# Minibinder design review: a SnoaL-like domain-containing protein from Alteromonadaceae

Target sequence: MTVLDRFSTMYADICQITLDDLAYIYASNVTFVDPITTHHGLDDVQKYFANLLEQAERCQFDISMIAPVSSNSVTHIVNWTMNLKLKQSDKLITVDGNTQLTVKDDIIVYHKDYYDLGEMVYEHIPLLGFFVKKIKKRLAK

Starting 65-residue minibinder: SLAEDRAEYRRLTREFEEYLRARGQTLDDPGDDDDDELFTAEELRAFRRELRLLRRYGPFFFLNQ

The predicted pose of the binder on its target:
């Protein structure tokens, strides 16, 4: 069972994991990046996931592709759709994205998420979201 | 207090939704912009009220409602 198989199993629903399971996915010195911030080391990643688990009822990733790539550092590209249900909201948040991974010795040492931060966060804050959508409509004219 | 601020925010969003509905809009669909200004004065006033709460509590105040 490869790290990519463990990754896929874990991301099927992040809310079903035990934080210790992250050690079988991510190196102790992993660099984990998303549009919000960079986390350095497994301890930081575990804190990030703990906060997510505290807020989310369900966080499921439908992985449509994991492809090996030839580059100096990135070894795999993952395409996904996230379905997120927060505990105190009736709303289902759906966001498409992808992840660049560096796998070494069957462990992930680098993980970088790419997704639309407006779709993930800003558009769900009522008035700010209205403003973001209004700007997007103006720019699309 | 937090409870008072959450009650105020519920009133703010209801009031703003009624304002938008009268204009044929919703929070999720601003529609076409008819005027030269990107935001009306009413929209800016509503946003300033939300911004005070965002500065005080951060984004999770709104995401976990």
């Amino acid at each position: 069972m490869t790290v990519l198989d463990r990754f896929s199993t874990m991301y099927a629903d992040i809310c079903q994991i035990t934080l210790d399971d992250l050690a079988y996915i991510y190196a102790s010195n992993v660099t984990f990046v998303d549009p919000i911030t960079t986390h350095h080391g497994l301890d930081d990643v575990q804190k990030y996931f703990a906060n997510l688990l505290e807020q989310a009822e369900r966080c499921q990733f439908d992985i449509s592709m994991i492809a090996p790539v030839s580059s100096n550092s990135v070894t795999h590209i993952v395409n996904w759709t996230m379905n997120l249900k927060l505990k105190q909201s009736d709303k289902l948040i759906t966001v498409d994205g992808n992840t660049q991974l560096t796998v070494k010795d069957d462990i992930i040492v680098y993980h970088k998420d790419y997704y639309d931060l407006g779709e993930m966060v800003y558009e769900h804050i009522p008035l700010l979201g209205f403003f973001v959508k209004k700007i997007k409509k103006r720019l699309a004219k | 207090s937090l409870a008072e601020d959450r009650a105020e925010y519920r009133r703010l969003t209801r009031e703003f939704e009624e304002y938008l509905r009268a204009r044929g809009q919703t929070l999720d669909d601003p529609g076409d912009d008819d005027d030269d200004e990107l935001f009306t004065a009413e929209e800016l006033r509503a946003f300033r009220r939300e911004l005070r709460l965002l500065r005080r509590y951060g984004p999770f105040f709104f995401l976990n409602q």

The site lies mainly near the target's C-terminus, where a hydrophobic patch (I125, P126, L127, L128, F130, F131, I135) adjoins a basic stretch (K133, K134, K137, R138, K141). The binder's first two helices cover the patch, and the acidic loop between them follows the basic residues. Its short third helix and tail reach target Q55, Q88 and H124. All structures and binding effects here are computed estimates that await experimental confirmation.

## D33P, L44I and F62A

The mutant carrying D33P, L44I and F62A is predicted to bind better than the start. In the binder's loop, D33 only grazes the basic stretch, whereas proline rests against target K137 and R138 and may stiffen the backbone. Position 44 in helix 2 remains marginal to target F131. In helix 3, alanine 62 keeps target I125 but loses P126. The mutations share the credit, and all carry forward as the running best.

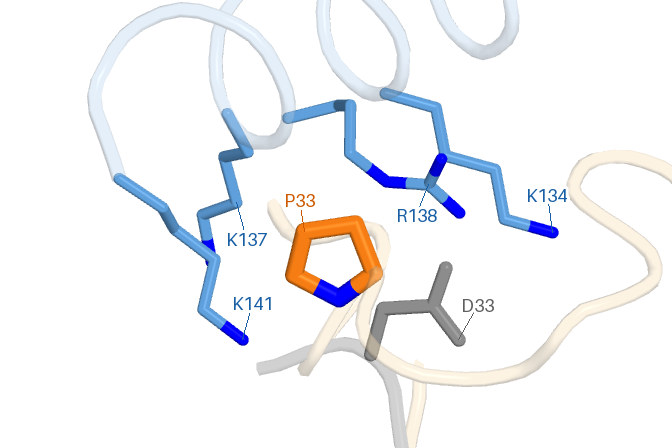
D33P beside target K134, K137, R138 and K141, with the old side chain gray, the new one orange and target residues blue. Dashes in these pictures mark polar contacts in a single prediction; the text counts only contacts that most of the models share.

## L27F and E50K

Together, L27F and E50K come out far behind in the prediction. The loop phenylalanine reaches target L127 as well as P126, but lysine in helix 2 loses the hydrogen bonds E50 makes to the backbone of target L127 and L128. Lysine cannot accept such bonds from backbone amides, a plausible cost. The binder also shifts, and its Y9, L12 and T13 lose their contacts.

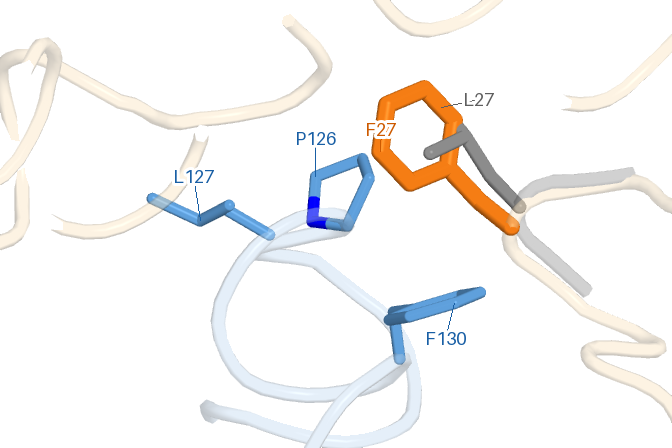
L27F with target P126, L127 and F130.

## L27W, D28Y and D32W

The loop mutations L27W, D28Y and D32W are predicted to be deleterious as a set. W27 spreads from target P126 onto L127 and F130, and W32 gains contact with target K137 and K141. Tyrosine, however, gives up the salt bridge from D28 to target K133, and binder F60 and N64 lose contacts with target Q55. The added aromatic surface apparently does not repay these losses.

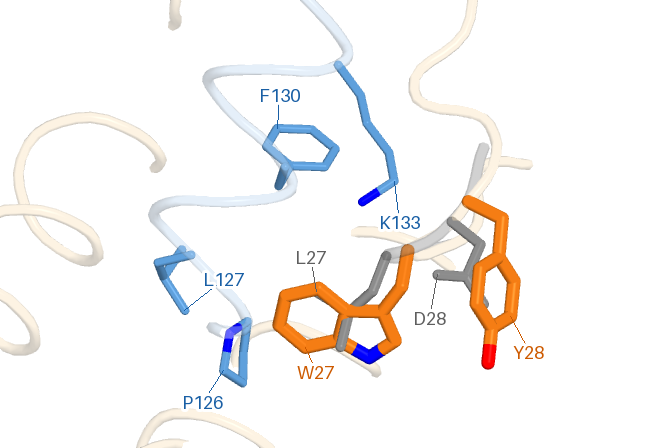
L27W and D28Y with target P126, L127, F130 and K133.

## F16E, P33A and F39R

With F16E, P33A and F39R, the design is predicted to bind far worse. It cannot be placed reliably, so only the old contacts offer clues. F16 in helix 1 covers target L127 and F130, while F39 in the loop lies against target F131, K134 and I135. Charges probably suit this largely oily surface poorly, and alanine removes proline's restraint on the loop.

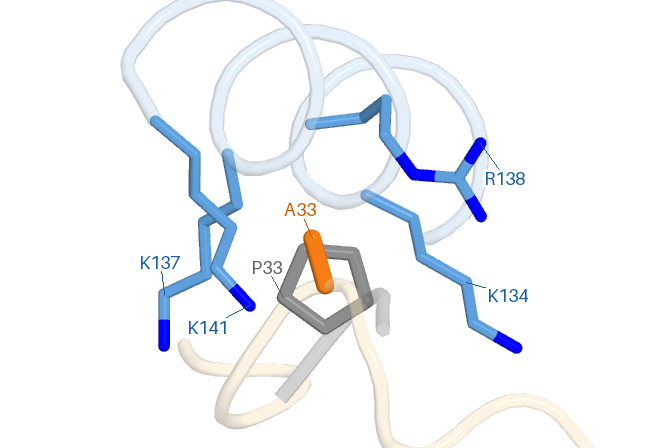
P33A with target K134, K137, R138 and K141.

## F16I, P30E and F47L

The prediction puts F16I, P30E and F47L far behind the running best, with no dependable model of the complex. Both long helices lose an aromatic ring from the hydrophobic patch, and the loop loses a proline nestled among target F130, K133, K134 and K137. The individual costs cannot be separated.

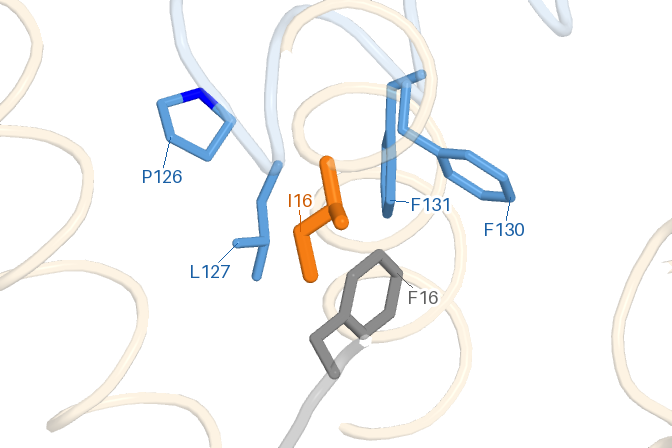
F16I with target P126, L127, F130 and F131.

## L20F and P33D

Pairing L20F with P33D gives a mutant predicted to bind worse. In helix 1, phenylalanine meets target F130 as leucine does, but binder F16 and E43 lose that contact, suggesting crowding. The restored aspartate trades proline's packing against target K137 and R138 for a salt bridge to K134 and a backbone hydrogen bond to K141.

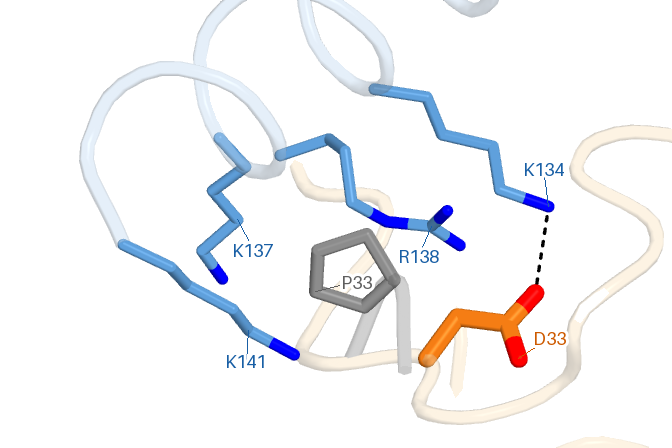
P33D with target K134, K137, R138 and K141.

## T13V, P33D and Q65N

The combination of T13V, P33D and Q65N is predicted to be strongly deleterious, and its binding geometry is uncertain. In the running best, T13 in helix 1 touches target P126, and the terminal Q65 only brushes target Q88 and S89. Both changes are chemically modest, so losing the loop proline is a reasonable suspect, though it is not tested alone.

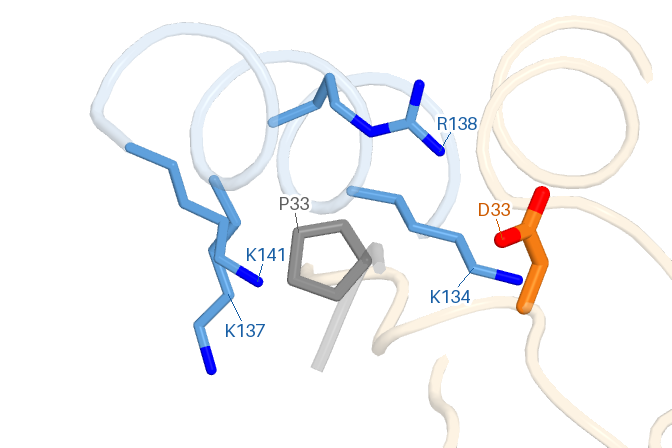
P33D near target K134, K137, R138 and K141.

## P33D, I44L and F47L

The P33D, I44L and F47L mutant comes out far behind in the prediction, without a trustworthy placement. Positions 33 and 44 return to their starting residues, while helix 2 loses the ring lying against target L128 and F131. A looser loop may contribute, but there are no new contacts to confirm this.

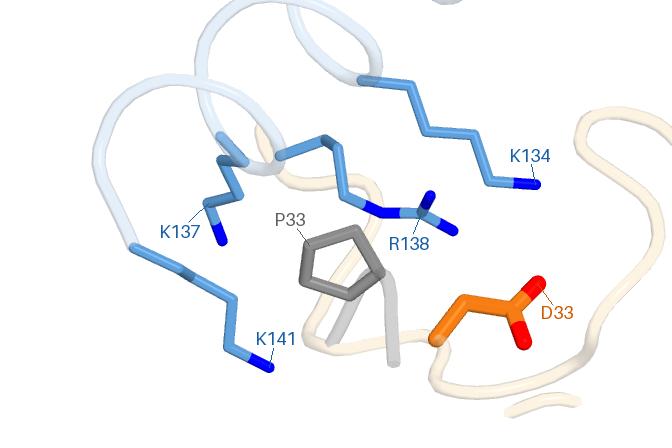
P33D alongside target K134, K137, R138 and K141.

## L27F, P33D and F47L

Predicted binding is far worse with L27F, P33D and F47L. Binder F27 and L47 each add contact with target L127, and D33 forms a salt bridge with target K134. Elsewhere, binder E43, F60 and L63 part from target F130, Q55 and I125, respectively. Local gains seem to come at the expense of the wider fit.

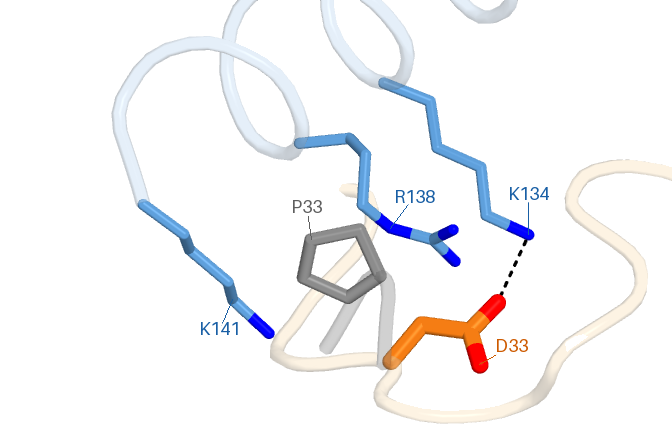
P33D with target K134, R138 and K141.

## F47L and R55D

Together, F47L and R55D come out ahead in the prediction. Both sit in helix 2. Leucine retains target L128 and F131 and adds L127, so this position does not appear to need a ring. Binder residue 55 has no stable contact in either form, although aspartate could improve long-range attraction to the basic site. Binder N64 also gains a hydrogen bond to the backbone of target Q55. Neither mutation is isolated, and both join the running best.

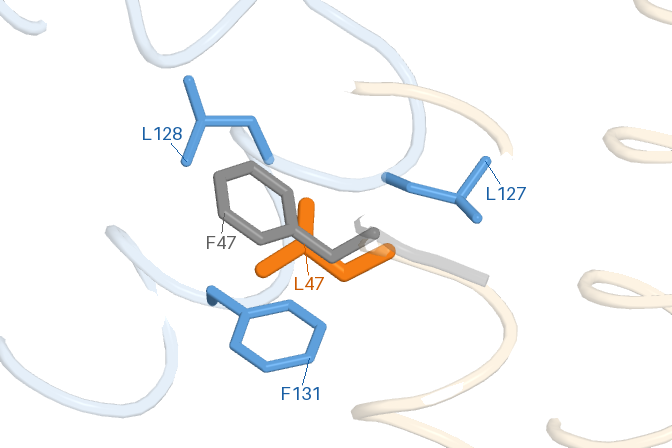
F47L with target L127, L128 and F131.

## T13V, F60D and Q65N

Adding T13V, F60D and Q65N is predicted to be roughly neutral. Valine settles more firmly against target P126, while aspartate in helix 3 loses the contacts F60 makes with target Q55 and L86. Residue 65 stays peripheral. Gains and losses may cancel, and the running best is unchanged.

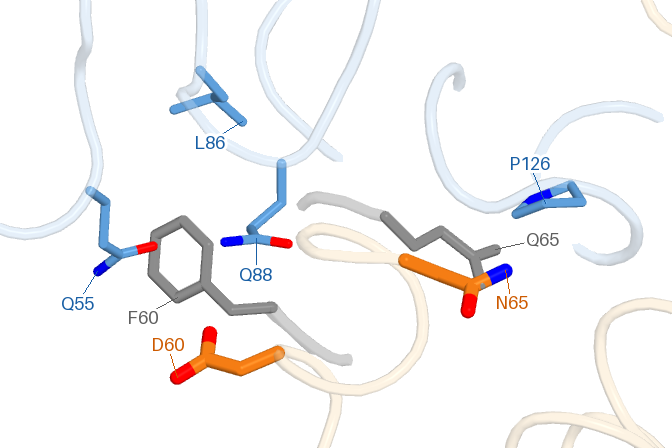
Q65N and F60D with target Q55, L86, Q88 and P126.

## A22E, F60D and Q65N

The mutant with A22E, F60D and Q65N is predicted to bind far worse and has no reliable docked structure. Removing F60 takes a ring away from target Q55 and L86, but the preceding mutant tolerates that. A22 in helix 1 makes no lasting target contact, so the contacts leave the difference unexplained.

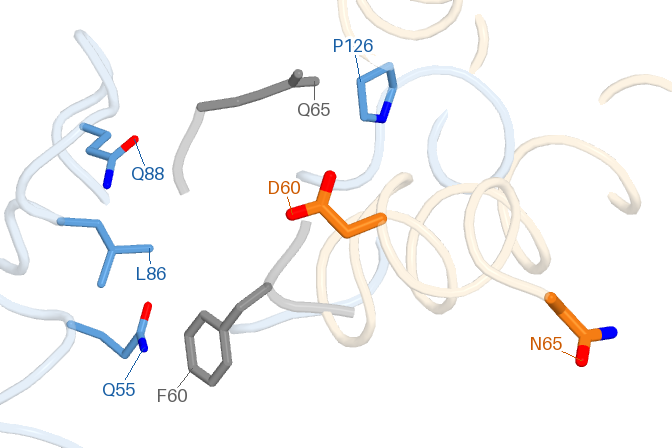
Q65N and F60D near target Q55, L86, Q88 and P126.

## T13V and F60D

As a pair, T13V and F60D are predicted to be strongly deleterious, leaving the binder's position unresolved. Only the absence of Q65N separates this mutant from the neutral one. The terminal residue thus seems to matter in this background, although its faint contacts with target Q88, S89 and P126 do not show why.

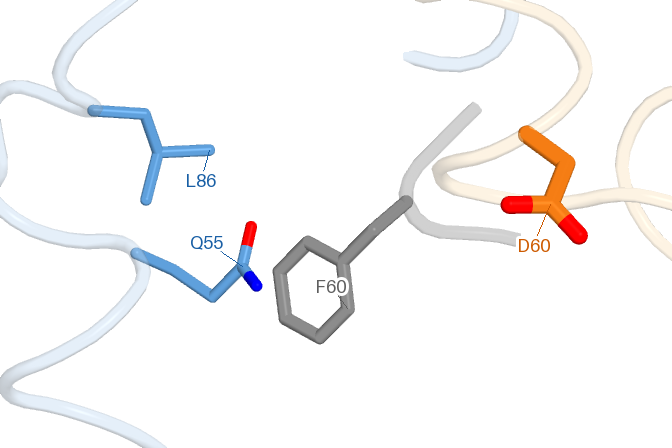
F60D with target Q55 and L86.

## E43V and L47V

The prediction places E43V with L47V behind the running best. Both helix 2 valines still touch target F131, but V43 loses target F130 and the salt bridge to K134, and V47 no longer reaches target L128. Valine is probably too short here, and its branched side chain is also less suited to a helix.

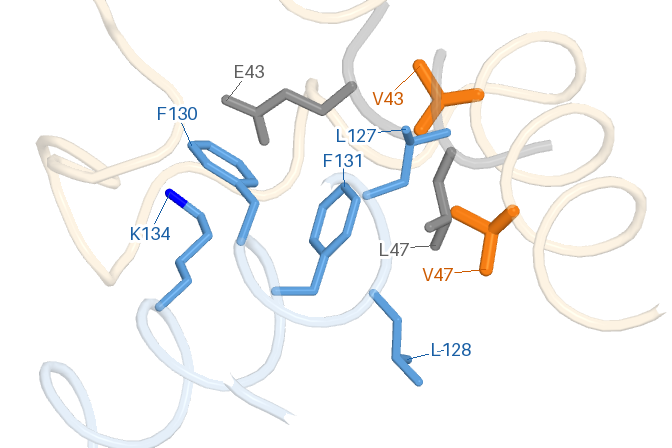
L47V and E43V with target L127, L128, F130, F131 and K134.

## A46M, F60D and Q65N

With A46M, F60D and Q65N, predicted binding is about level, and the running best stays. Methionine in helix 2 only skims target L127, as alanine does, so its length adds little. D60 again lets go of target Q55 and L86, while N65 remains at the fringe of the interface.

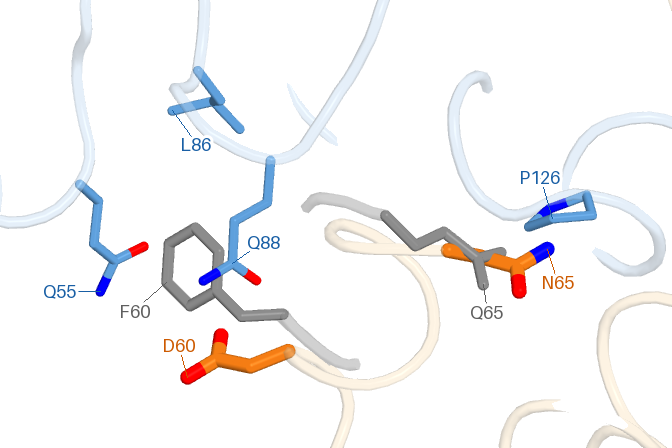
F60D and Q65N with target Q55, L86, Q88 and P126.

## L38R, E50Q and F60D

Combined, L38R, E50Q and F60D fall far behind in the prediction. Loop residue 38 loses its packing against target R138 and its backbone hydrogen bond to K134, perhaps because arginine is repelled there. Q50 keeps the hydrogen bond to the backbone of target L128 but loses the one to L127, consistent with an amide only partly replacing a carboxylate. D60 is again disengaged.

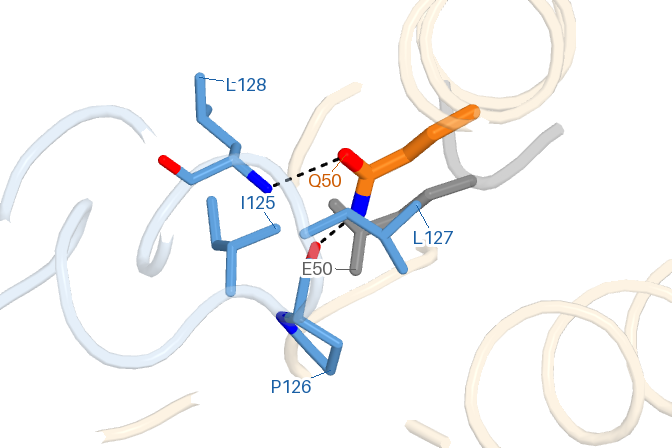
E50Q with target I125, P126, L127 and L128.

## D35G and F60D

The D35G and F60D mutant is predicted to bind far worse, with no convincing arrangement on the target. Glycine removes the loop carboxylate that pairs with target K141 and probably adds flexibility. With the F60 ring also gone, separate edges of the interface may loosen at once.

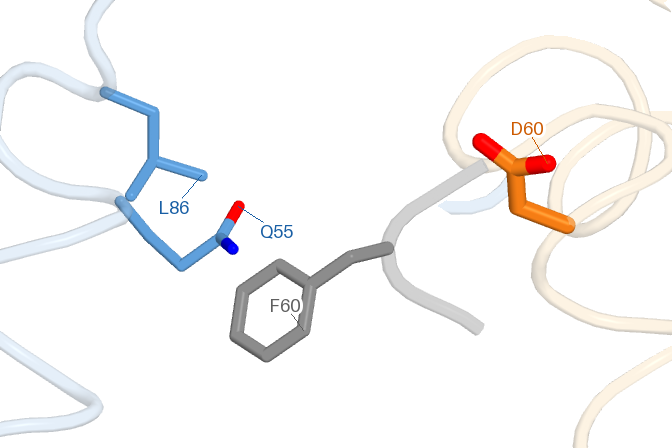
F60D near target Q55 and L86.

## A22E and F60D

A22E with F60D comes out far behind in the prediction, and the complex is poorly defined. The pair fares similarly with Q65N, so that mutation is no general remedy for losing F60. Any added cost of glutamate at the noncontacting position 22 remains unexplained.

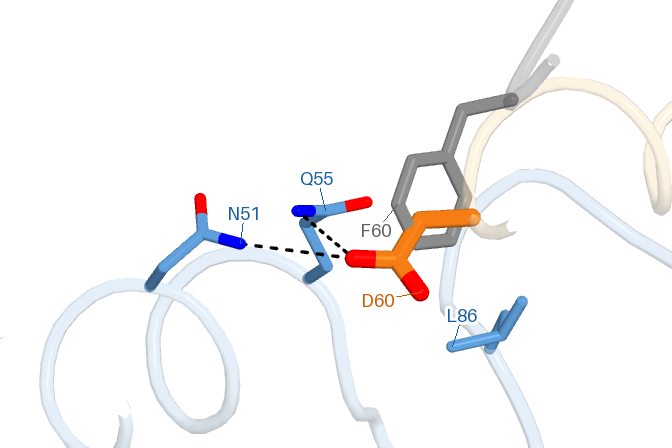
F60D with target N51, Q55 and L86.

## The final design and what the target wants

The best design overall is the F47L and R55D mutant, which inherits D33P, L44I and F62A. It is predicted to bind far better than the start, and its interface is modelled with confidence.

Final sequence: SLAEDRAEYRRLTREFEEYLRARGQTLDDPGDPDDDELFTAEEIRALRRELRLLDRYGPFFALNQ

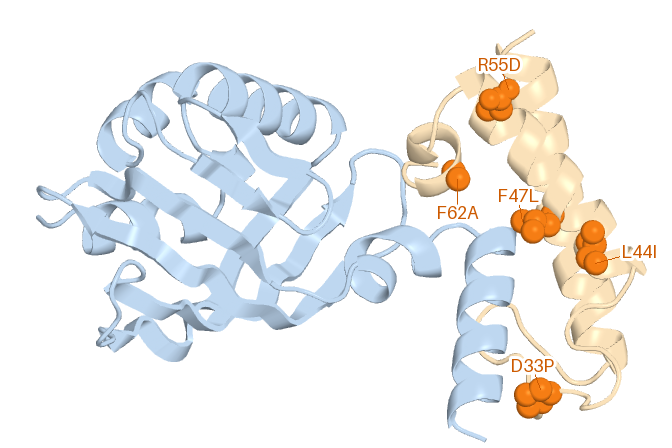
The final complex, with the target pale blue, the binder pale orange and side chains that differ from the start as orange spheres.

The predictions favor hydrophobic cover for target L127, L128, F130, F131 and I135, supplied by binder F16, L20, F39 and L47. Leucine serves at 47 alongside R55D, although F47L also appears in several mutants that fall far behind. Beside this core, they favor glutamate at 50 to accept hydrogen bonds from the target backbone, and at 43 to pair with target K134.

Along the basic stretch, the favored loop combines prolines at 30 and 33 with aspartates at 28, 29 and 35, which pair with target K133, K137 and K141. Every mutant that gives up P33 falls behind, though each carries other mutations. At the far edge, binder F60 and N64 engage target Q55 and L86, and mutants containing F60D are at best neutral.

The predictions argue against charges at binder 16 and 39, basic residues at 38 and 50, valines at 43 and 47, and aromatic bulk at 20 and 27. Each of these cautions is inferred from mutations made in combination.